# Tuning a minibinder against the molybdopterin synthase sulfur carrier subunit

The target was the molybdopterin synthase sulfur carrier subunit from Pseudomonadota, or possibly one domain of it. Its binding site combined a hydrophobic patch of strands and loops, charged residues around that patch, and the C-terminal tail.

Target sequence: MSPGALPSGTLTVLYFASLRDAAGCETETVVADAADLRALYLRLQARHGFALPVDRLRVAVDGAFAHWGDVPRAGSEVAFIPPVSGG

Starting binder: SKEDQEEIVQYFIRKFGENAVERFPGAAPLLVLAFKSLLMYLLGKGVTEEEYLKIKKEVEKEAKKHITEKQLKEVFESIEKRPKEIAEWVLEQ

Predicted starting complex, target first:
Amino acid sequence: MSPGALPSGTLTVLYFASLRDAAGCETETVVADAADLRALYLRLQARHGFALPVDRLRVAVDGAFAHWGDVPRAGSEVAFIPPVSGG
Amino acid sequence: SKEDQEEIVQYFIRKFGENAVERFPGAAPLLVLAFKSLLMYLLGKGVTEEEYLKIKKEVEKEAKKHITEKQLKEVFESIEKRPKEIAEWVLEQ
Repeated sequence: MSPGALPSGTLTVLYFASLRDAAGCETETVVADAADLRALYLRLQARHGFALPVDRLRVAVDGAFAHWGDVPRAGSEVAFIPPVSGG
Repeated sequence: SKEDQEEIVQYFIRKFGENAVERFPGAAPLLVLAFKSLLMYLLGKGVTEEEYLKIKKEVEKEAKKHITEKQLKEVFESIEKRPKEIAEWVLEQ
């Protein structure tokens, strides 16, 4: 086992609606090294070409709405909740 | 879309249920019933306020067989807060 196989510091990210379409996947495992949830989203936004800015969506961690300044623990499930109108 | 809205709603129900099973396995089905019923009421999906209130009363009575009154009070704060936040986001958009 090499030093590069340190305990996993990853998150599971869930994408819905337009974010799922843009990412091309419903879930993604990412390294848990972003400074906070905002930084995490901005990195994924750049990677996948998400059109929605952070002020147009909400973020949830392990099933509860969270704050963009929160730092999620490794092993957490982070969901980006885009606008989904009732129609 | 309606499908996208349902997907988000089911995500929150699933995560609440997973947390409830982890923390309160004996009460979890009852707590999920209360959570889902309130969310359906707030979303206008076939549950009236009167129906929710009856479910809440029954759940509180039965859940006391599995968890303390203090625990029940704490979890019901979440049950009543989270569906409200979810519904506000879903309906507002």

The 93-residue binder met this site mainly through helices 1 and 4. Each step below made one or more substitutions in the running best binder. All structures and outcomes were computed from modelled interfaces, and none was measured.

## Step 1: Q5W, Y11T, R82F and W89Q

The binder's Gln5 touched target Val84, Tyr11 covered target Leu14, Phe16 and Ala79, and Arg82 met target Ala64. Its Trp89 lay against target Leu57, Arg58, Ile81, Pro82 and Pro83.

Computed binding went down sharply, and the variant could not be placed reliably. Losing two large aromatic side chains was a plausible cause, though no substitution was tested alone.

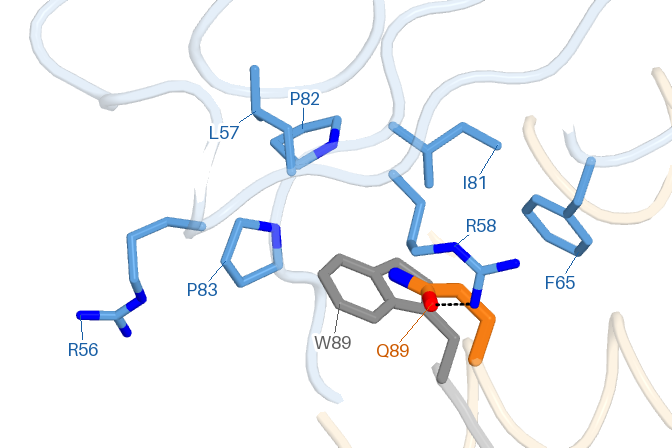
W89Q, with the old side chain gray, the new one orange, and target residues including Arg58, Ile81 and Pro82 blue. Here and below, any dashes link polar atoms that lie close in one sampled model; some don't hold up in repeat predictions, and the text doesn't count them.

## Step 2: S78D

Binder Ser78, in helix 4, had no stable contact with the target. With aspartate there, computed binding went up, and S78D was carried forward.

Asp78 made no lasting contact either, but the interface shifted. Binder Tyr11 gained a hydrogen bond to target Glu77, and binder Gln93 gained one to the target's Val84 backbone. Binder Trp89 picked up target Val84 while losing Leu57, Arg58 and its bond to the Pro82 backbone. The benefit was presumably indirect.

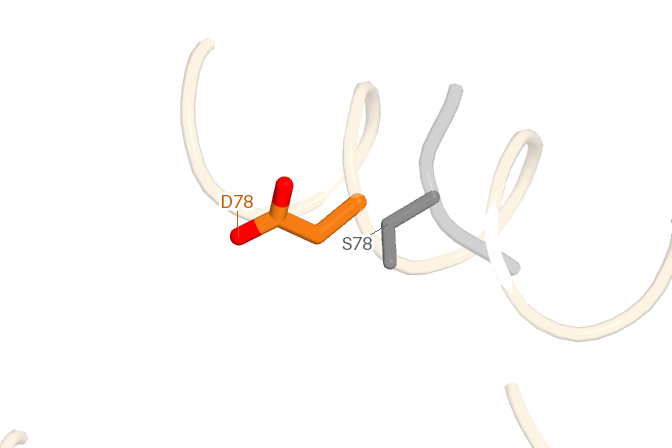
S78D, with no target residue near enough to draw.

## Step 3: D4E and F76M

Binder Asp4 rested on target Ala17 and Val84 and formed a salt bridge with target Arg20, while binder Phe76 had no regular partner. Computed binding went down.

Glu4 kept the packing but lost the salt bridge, and the hydrogen bonds gained in step 2 disappeared. The longer acid may have fitted Arg20 poorly, although F76M could also have contributed.

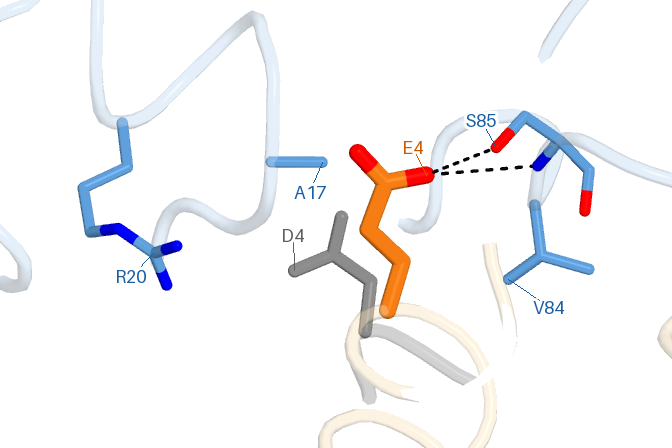
D4E beside target Ala17, Arg20, Val84 and Ser85.

## Step 4: E7Y

Binder Glu7 lay against target Phe16 and paired with target Arg20. Tyrosine sent computed binding down.

Tyr7 still touched Phe16 and added a hydrogen bond to target Glu26. That bond apparently did not make up for the lost salt bridge.

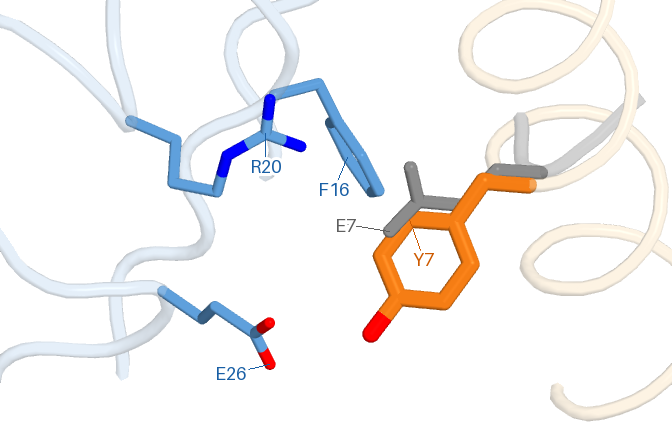
E7Y with target Phe16, Arg20 and Glu26.

## Step 5: F12L and M40A

Binder Phe12 contacted target Ala60, Gly63, Phe65 and Ile81, whereas Met40, in binder helix 2, had no consistent target contact. Computed binding went up, and both substitutions joined the running best.

Leu12 retained Gly63 and Phe65. Binder Tyr11 traded packing on target Gly63 for Glu77, binder Arg82 settled against target Ala64, and the binder's Gln93 backbone bonded to target Ser85. A smaller hydrophobic side chain may have let the helices seat better, but the effect of M40A was not separated.

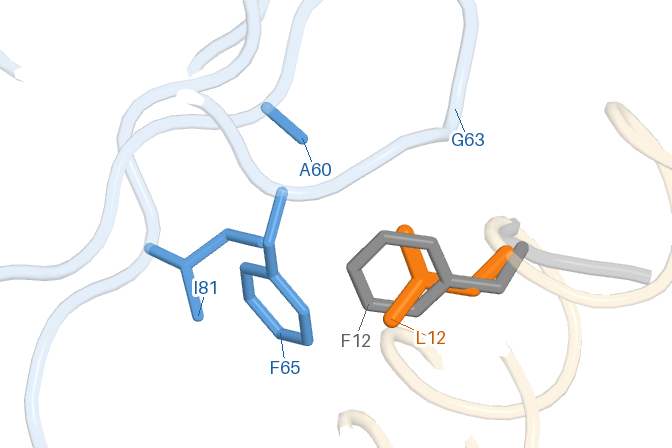
F12L among target Ala60, Gly63, Phe65 and Ile81.

## Step 6: V32S and E85G

Binder Val32 made no persistent target contact, and binder Glu85 leaned on target Phe65. Computed binding stayed about level, so the running best was unchanged.

Gly85 only grazed target Arg58 and Phe65, suggesting that the glutamate's packing had been worth little.

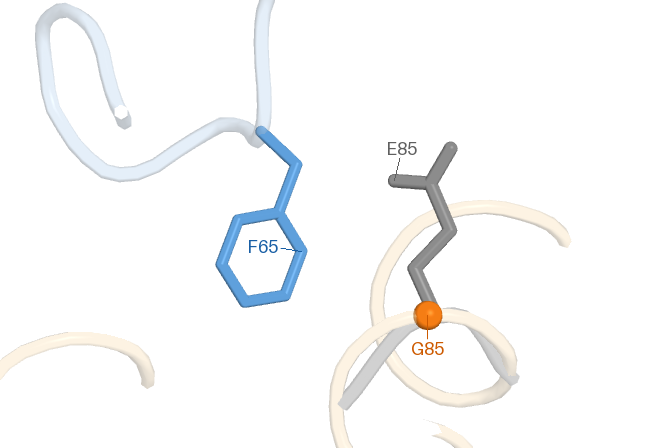
E85G next to target Phe65.

## Step 7: I8L

Binder Ile8, in helix 1, sat on target Phe16 and Ile81. With its isomer leucine, computed binding went far down.

Leu8 touched both residues and target Val84 as well, so the contacts did not explain the drop. The patch may have required the particular shape of isoleucine, which branches closer to the backbone.

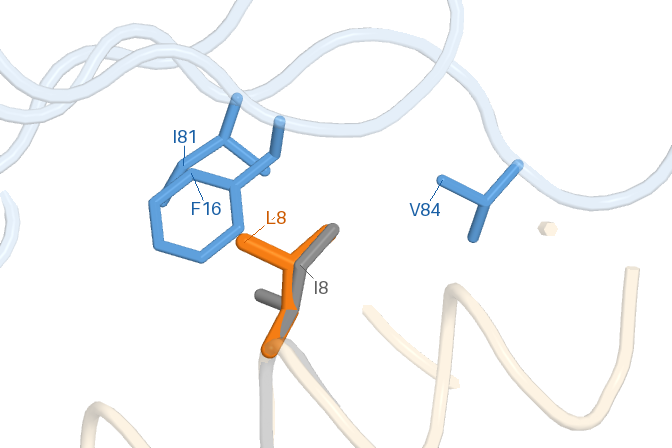
I8L against target Phe16, Ile81 and Val84.

## Step 8: D4W, L12T, R82Y and Q93Y

The binder's Asp4 paired with target Arg20, Leu12 touched target Gly63 and Phe65, Arg82 engaged target Gly63 and Ala64, and Gln93 bonded to the target's tail.

Computed binding dropped steeply, and no dependable bound arrangement emerged. Removing a salt bridge while making a hydrophobic position more polar may have been too disruptive.

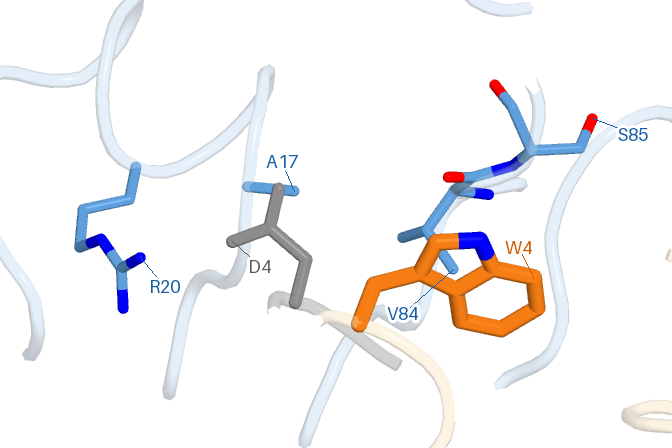
D4W overlaid on the earlier design's pose, near target Ala17, Arg20 and Val84.

## Step 9: Q5N and K15H

Binder Gln5 brushed target Val84, while binder Lys15 lay along target Asp62 and Gly63 and formed a salt bridge with Glu77. The pair drove computed binding far down.

Asn5 rested on Val84. His15 kept the loop packing and bonded to the Asp62 backbone, but the salt bridge vanished, as did binder Arg82's contacts with target Gly63 and Ala64. Histidine, shorter and mostly neutral, probably could not replace lysine's charge.

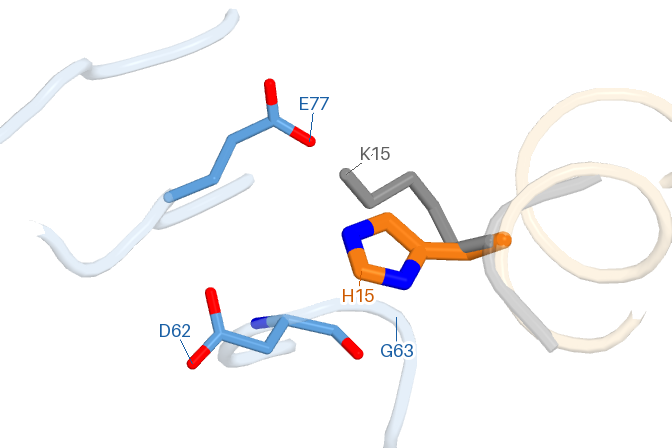
K15H with target Asp62, Gly63 and Glu77.

## Step 10: N19Q, G26P, K61E and E85G

The binder's Asn19, Gly26 and Lys61 lacked stable target contacts, and its Glu85 touched target Phe65. Computed binding went up, and all four substitutions were kept.

Gln19 formed a hydrogen bond to the target's Asp62 backbone, while binder Gln93 lost its bond to target Ser85. Pro26 and Glu61 found no partners, and Gly85 only skimmed the target. Glutamine's extra reach was a plausible contributor, though it was not isolated.

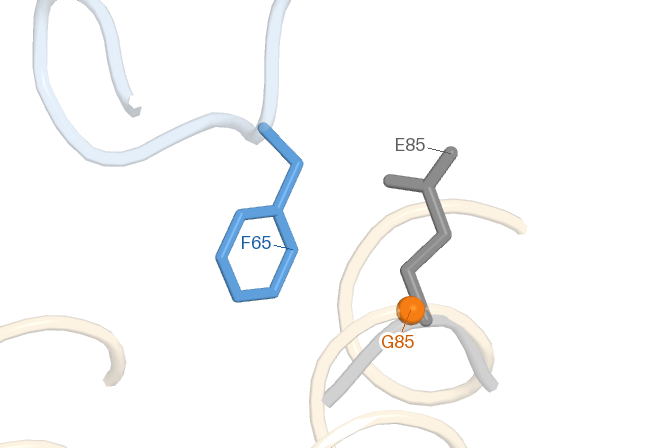
E85G beside target Phe65.

## Step 11: I8S

Binder Ile8 still rested on target Phe16 and Ile81. Serine took computed binding sharply down and left the binder's placement uncertain.

A small polar side chain probably could not cover this patch. Together with step 7, the result suggested that both hydrophobicity and shape mattered.

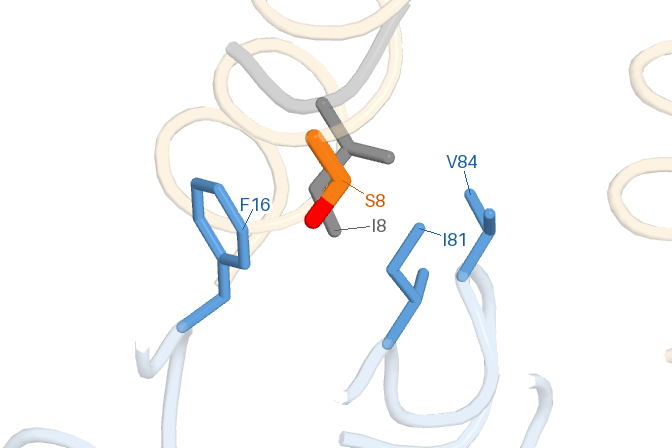
I8S with target Phe16, Ile81 and Val84.

## Step 12: Q19P

Binder Gln19 bonded to the backbone of target Asp62. Computed binding went down heavily with proline, and no convincing complex was predicted.

Asparagine had been tolerated here without that bond, so the likelier cause was distortion of helix 1 by proline, which lacks a backbone amide hydrogen.

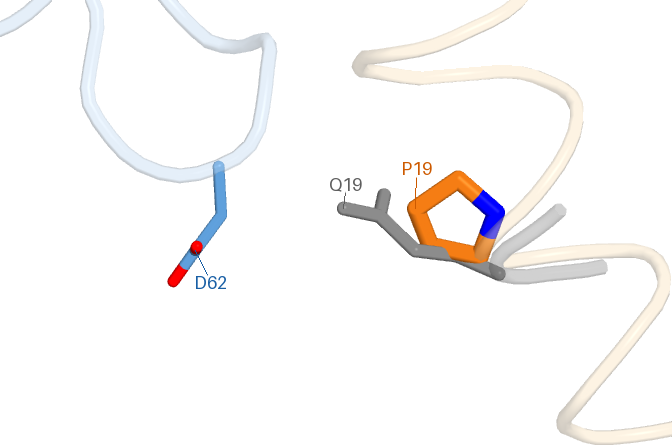
Q19P overlaid on the earlier design's pose, beside target Asp62.

## Step 13: S1T, K2H, K15E and R82S

The binder's Ser1 shared a backbone hydrogen bond with target Val84, Lys2 grazed target Gly87, Lys15 paired with target Glu77, and Arg82 touched target Ala64.

Computed binding fell a long way, with no reliable placement. Among several possible causes, K15E would have set an acid near the target's acidic Asp62 and Glu77.

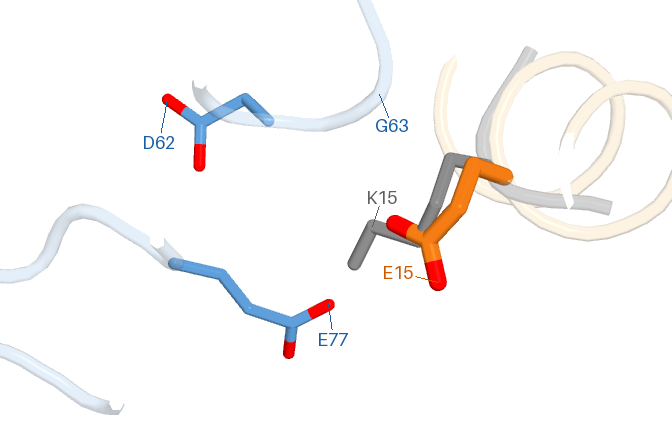
K15E overlaid on the earlier design's pose, near target Asp62, Gly63 and Glu77.

## Step 14: E7D, Y11F, G85R and Q93H

The binder's Glu7 paired with target Arg20, Tyr11 bonded to target Glu77, Gly85 skimmed target Arg58 and Phe65, and Gln93 bonded to target Val84. Computed binding went down steeply.

Asp7 scarcely reached Arg20, and Phe11 kept its hydrophobic contacts but lacked the hydroxyl for Glu77. Arg85 met Phe65 but brought positive charge near Arg58, while His93 exchanged Val84 for target Pro83. These polar penalties probably added up.

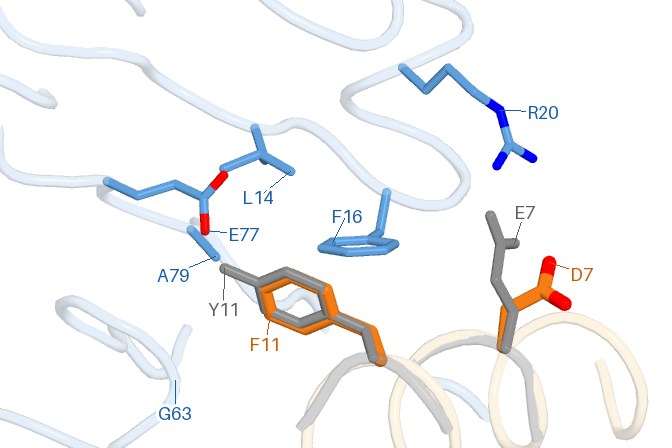
Y11F and E7D with target Leu14, Phe16, Arg20, Glu77 and Ala79.

## Step 15: K15Q, Q19R, R82Y and W89Q

The binder's Lys15, Gln19 and Arg82 engaged target Glu77, Asp62 and Ala64, respectively. Its Trp89 covered target Arg58, Phe65, Ile81 and Val84.

Computed binding went far down, and the model gave no trustworthy pose. Losing both the lysine's charge and the tryptophan's broad ring may have loosened both contacting helices.

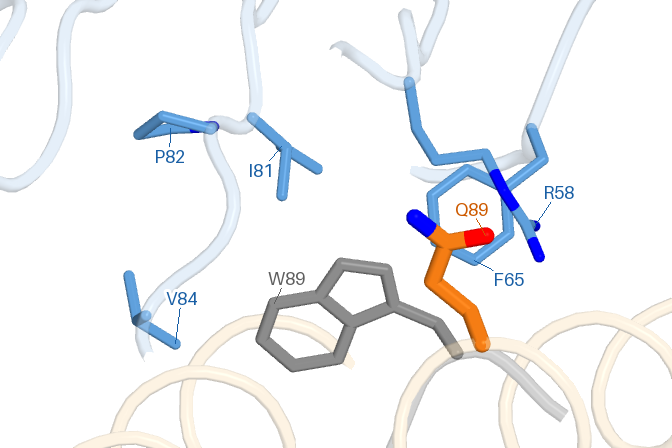
W89Q overlaid on the earlier design's pose, among target Arg58, Phe65, Ile81 and Val84.

## Step 16: D4S and G85L

Binder Asp4 contacted target Ala17, Arg20 and Val84, while binder Gly85 hardly met the target. These substitutions brought computed binding down.

Ser4 retained only Val84, and Leu85 rested on target Phe65. The added packing apparently did not offset the loss of the Arg20 salt bridge and the Ala17 contact.

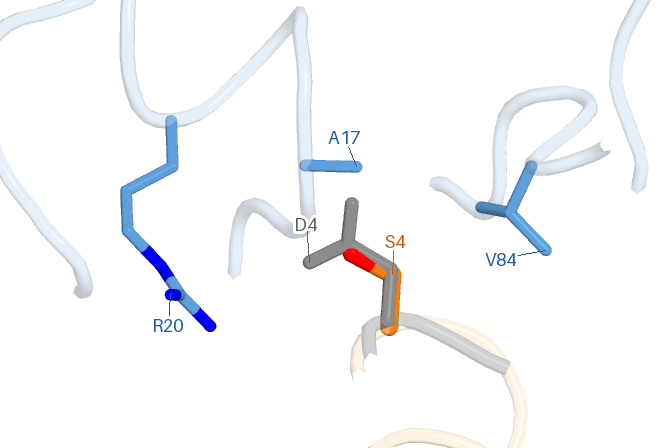
D4S near target Ala17, Arg20 and Val84.

## Step 17: Q5Y, K15Y, W89L and Q93L

The binder's Gln5 brushed target Val84, Lys15 paired with target Glu77, Trp89 covered the hydrophobic patch, and Gln93 bonded to the target's Val84 backbone.

Computed binding went down greatly, leaving the complex poorly defined. The replacements probably could not supply the lost charge, ring surface and hydrogen bond.

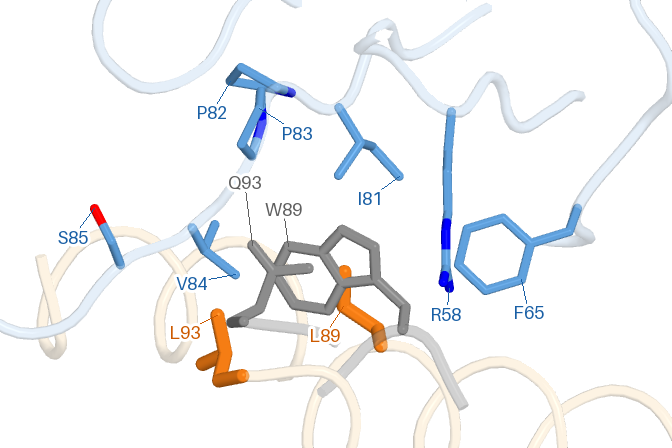
W89L and Q93L with target Arg58, Phe65 and Ile81 through Ser85.

## Step 18: S1Y

Binder Ser1 was joined to target Val84 by a hydrogen bond between their backbones. With tyrosine, computed binding went down.

Tyr1 lay against target Gly86, and the bond was gone. The bulky ring may have pulled the binder's terminus out of alignment with the tail.

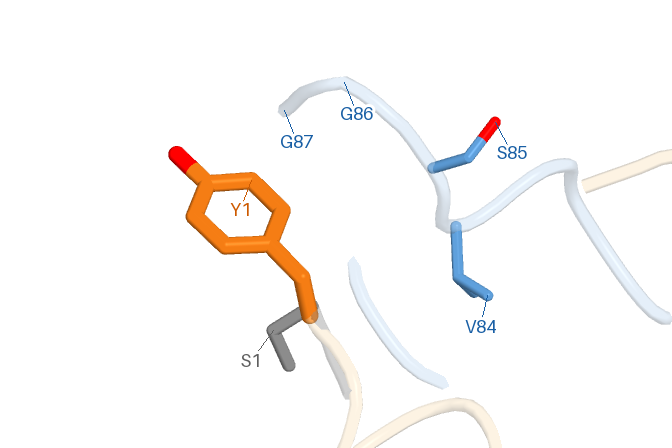
S1Y beside target Val84, Ser85, Gly86 and Gly87.

## Step 19: D4F, E7W, R82Y and W89I

The binder's Asp4 and Glu7 both paired with target Arg20, its Arg82 touched target Ala64, and its Trp89 lay on the patch around target Ile81.

Computed binding went down sharply, and no credible pose was found. Leaving Arg20 without either acid while shrinking the tryptophan was a likely explanation.

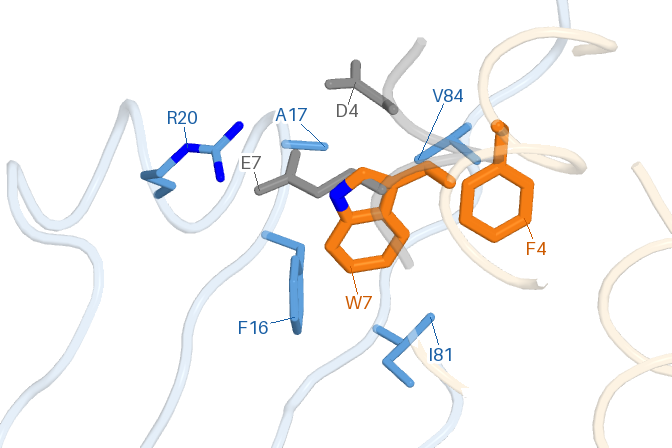
E7W and D4F overlaid on the earlier design's pose, near target Phe16, Ala17, Arg20, Ile81 and Val84.

## What this target wants from a binder

The overall best design came from step 10 and carried F12L, N19Q, G26P, M40A, K61E, S78D and E85G. Its computed binding was far above that of the start, and its interface was predicted with confidence.

Final binder: SKEDQEEIVQYLIRKFGEQAVERFPPAAPLLVLAFKSLLAYLLGKGVTEEEYLKIKKEVEEEAKKHITEKQLKEVFEDIEKRPKGIAEWVLEQ

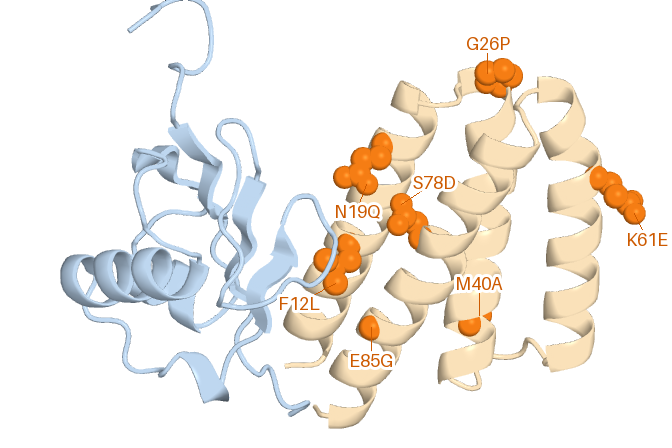
The final complex, with the target pale blue, the binder pale orange, and side chains that differ from the start as orange spheres.

The predictions favored a closely fitted hydrophobic center. On the binder, that meant isoleucine at position 8 against target Phe16 and Ile81, and tyrosine at 11 covering target Leu14, Phe16 and Ala79 while bonding to Glu77. Leucine at 12 and tryptophan at 89 covered target Phe65 and Ile81, although positions 11, 12 and 89 were only changed alongside others.

Around that center, the predictions favored complementary charges of the right length: binder Asp4 and Glu7 for target Arg20, and binder Lys15 for target Glu77. Binder Glu92 also paired with target Arg58 but was never varied. The binder's Ser1 and Gln93 bonded to the backbone of target Val84, and its Gln19 to that of target Asp62. Binder position 85 appeared to need no side chain.

The changes to avoid, by these predictions, were reshaping position 8, putting proline at 19 or a bulky ring at 1, shrinking the interface tryptophan, and giving up a salt bridge for extra packing or a neutral hydrogen bond.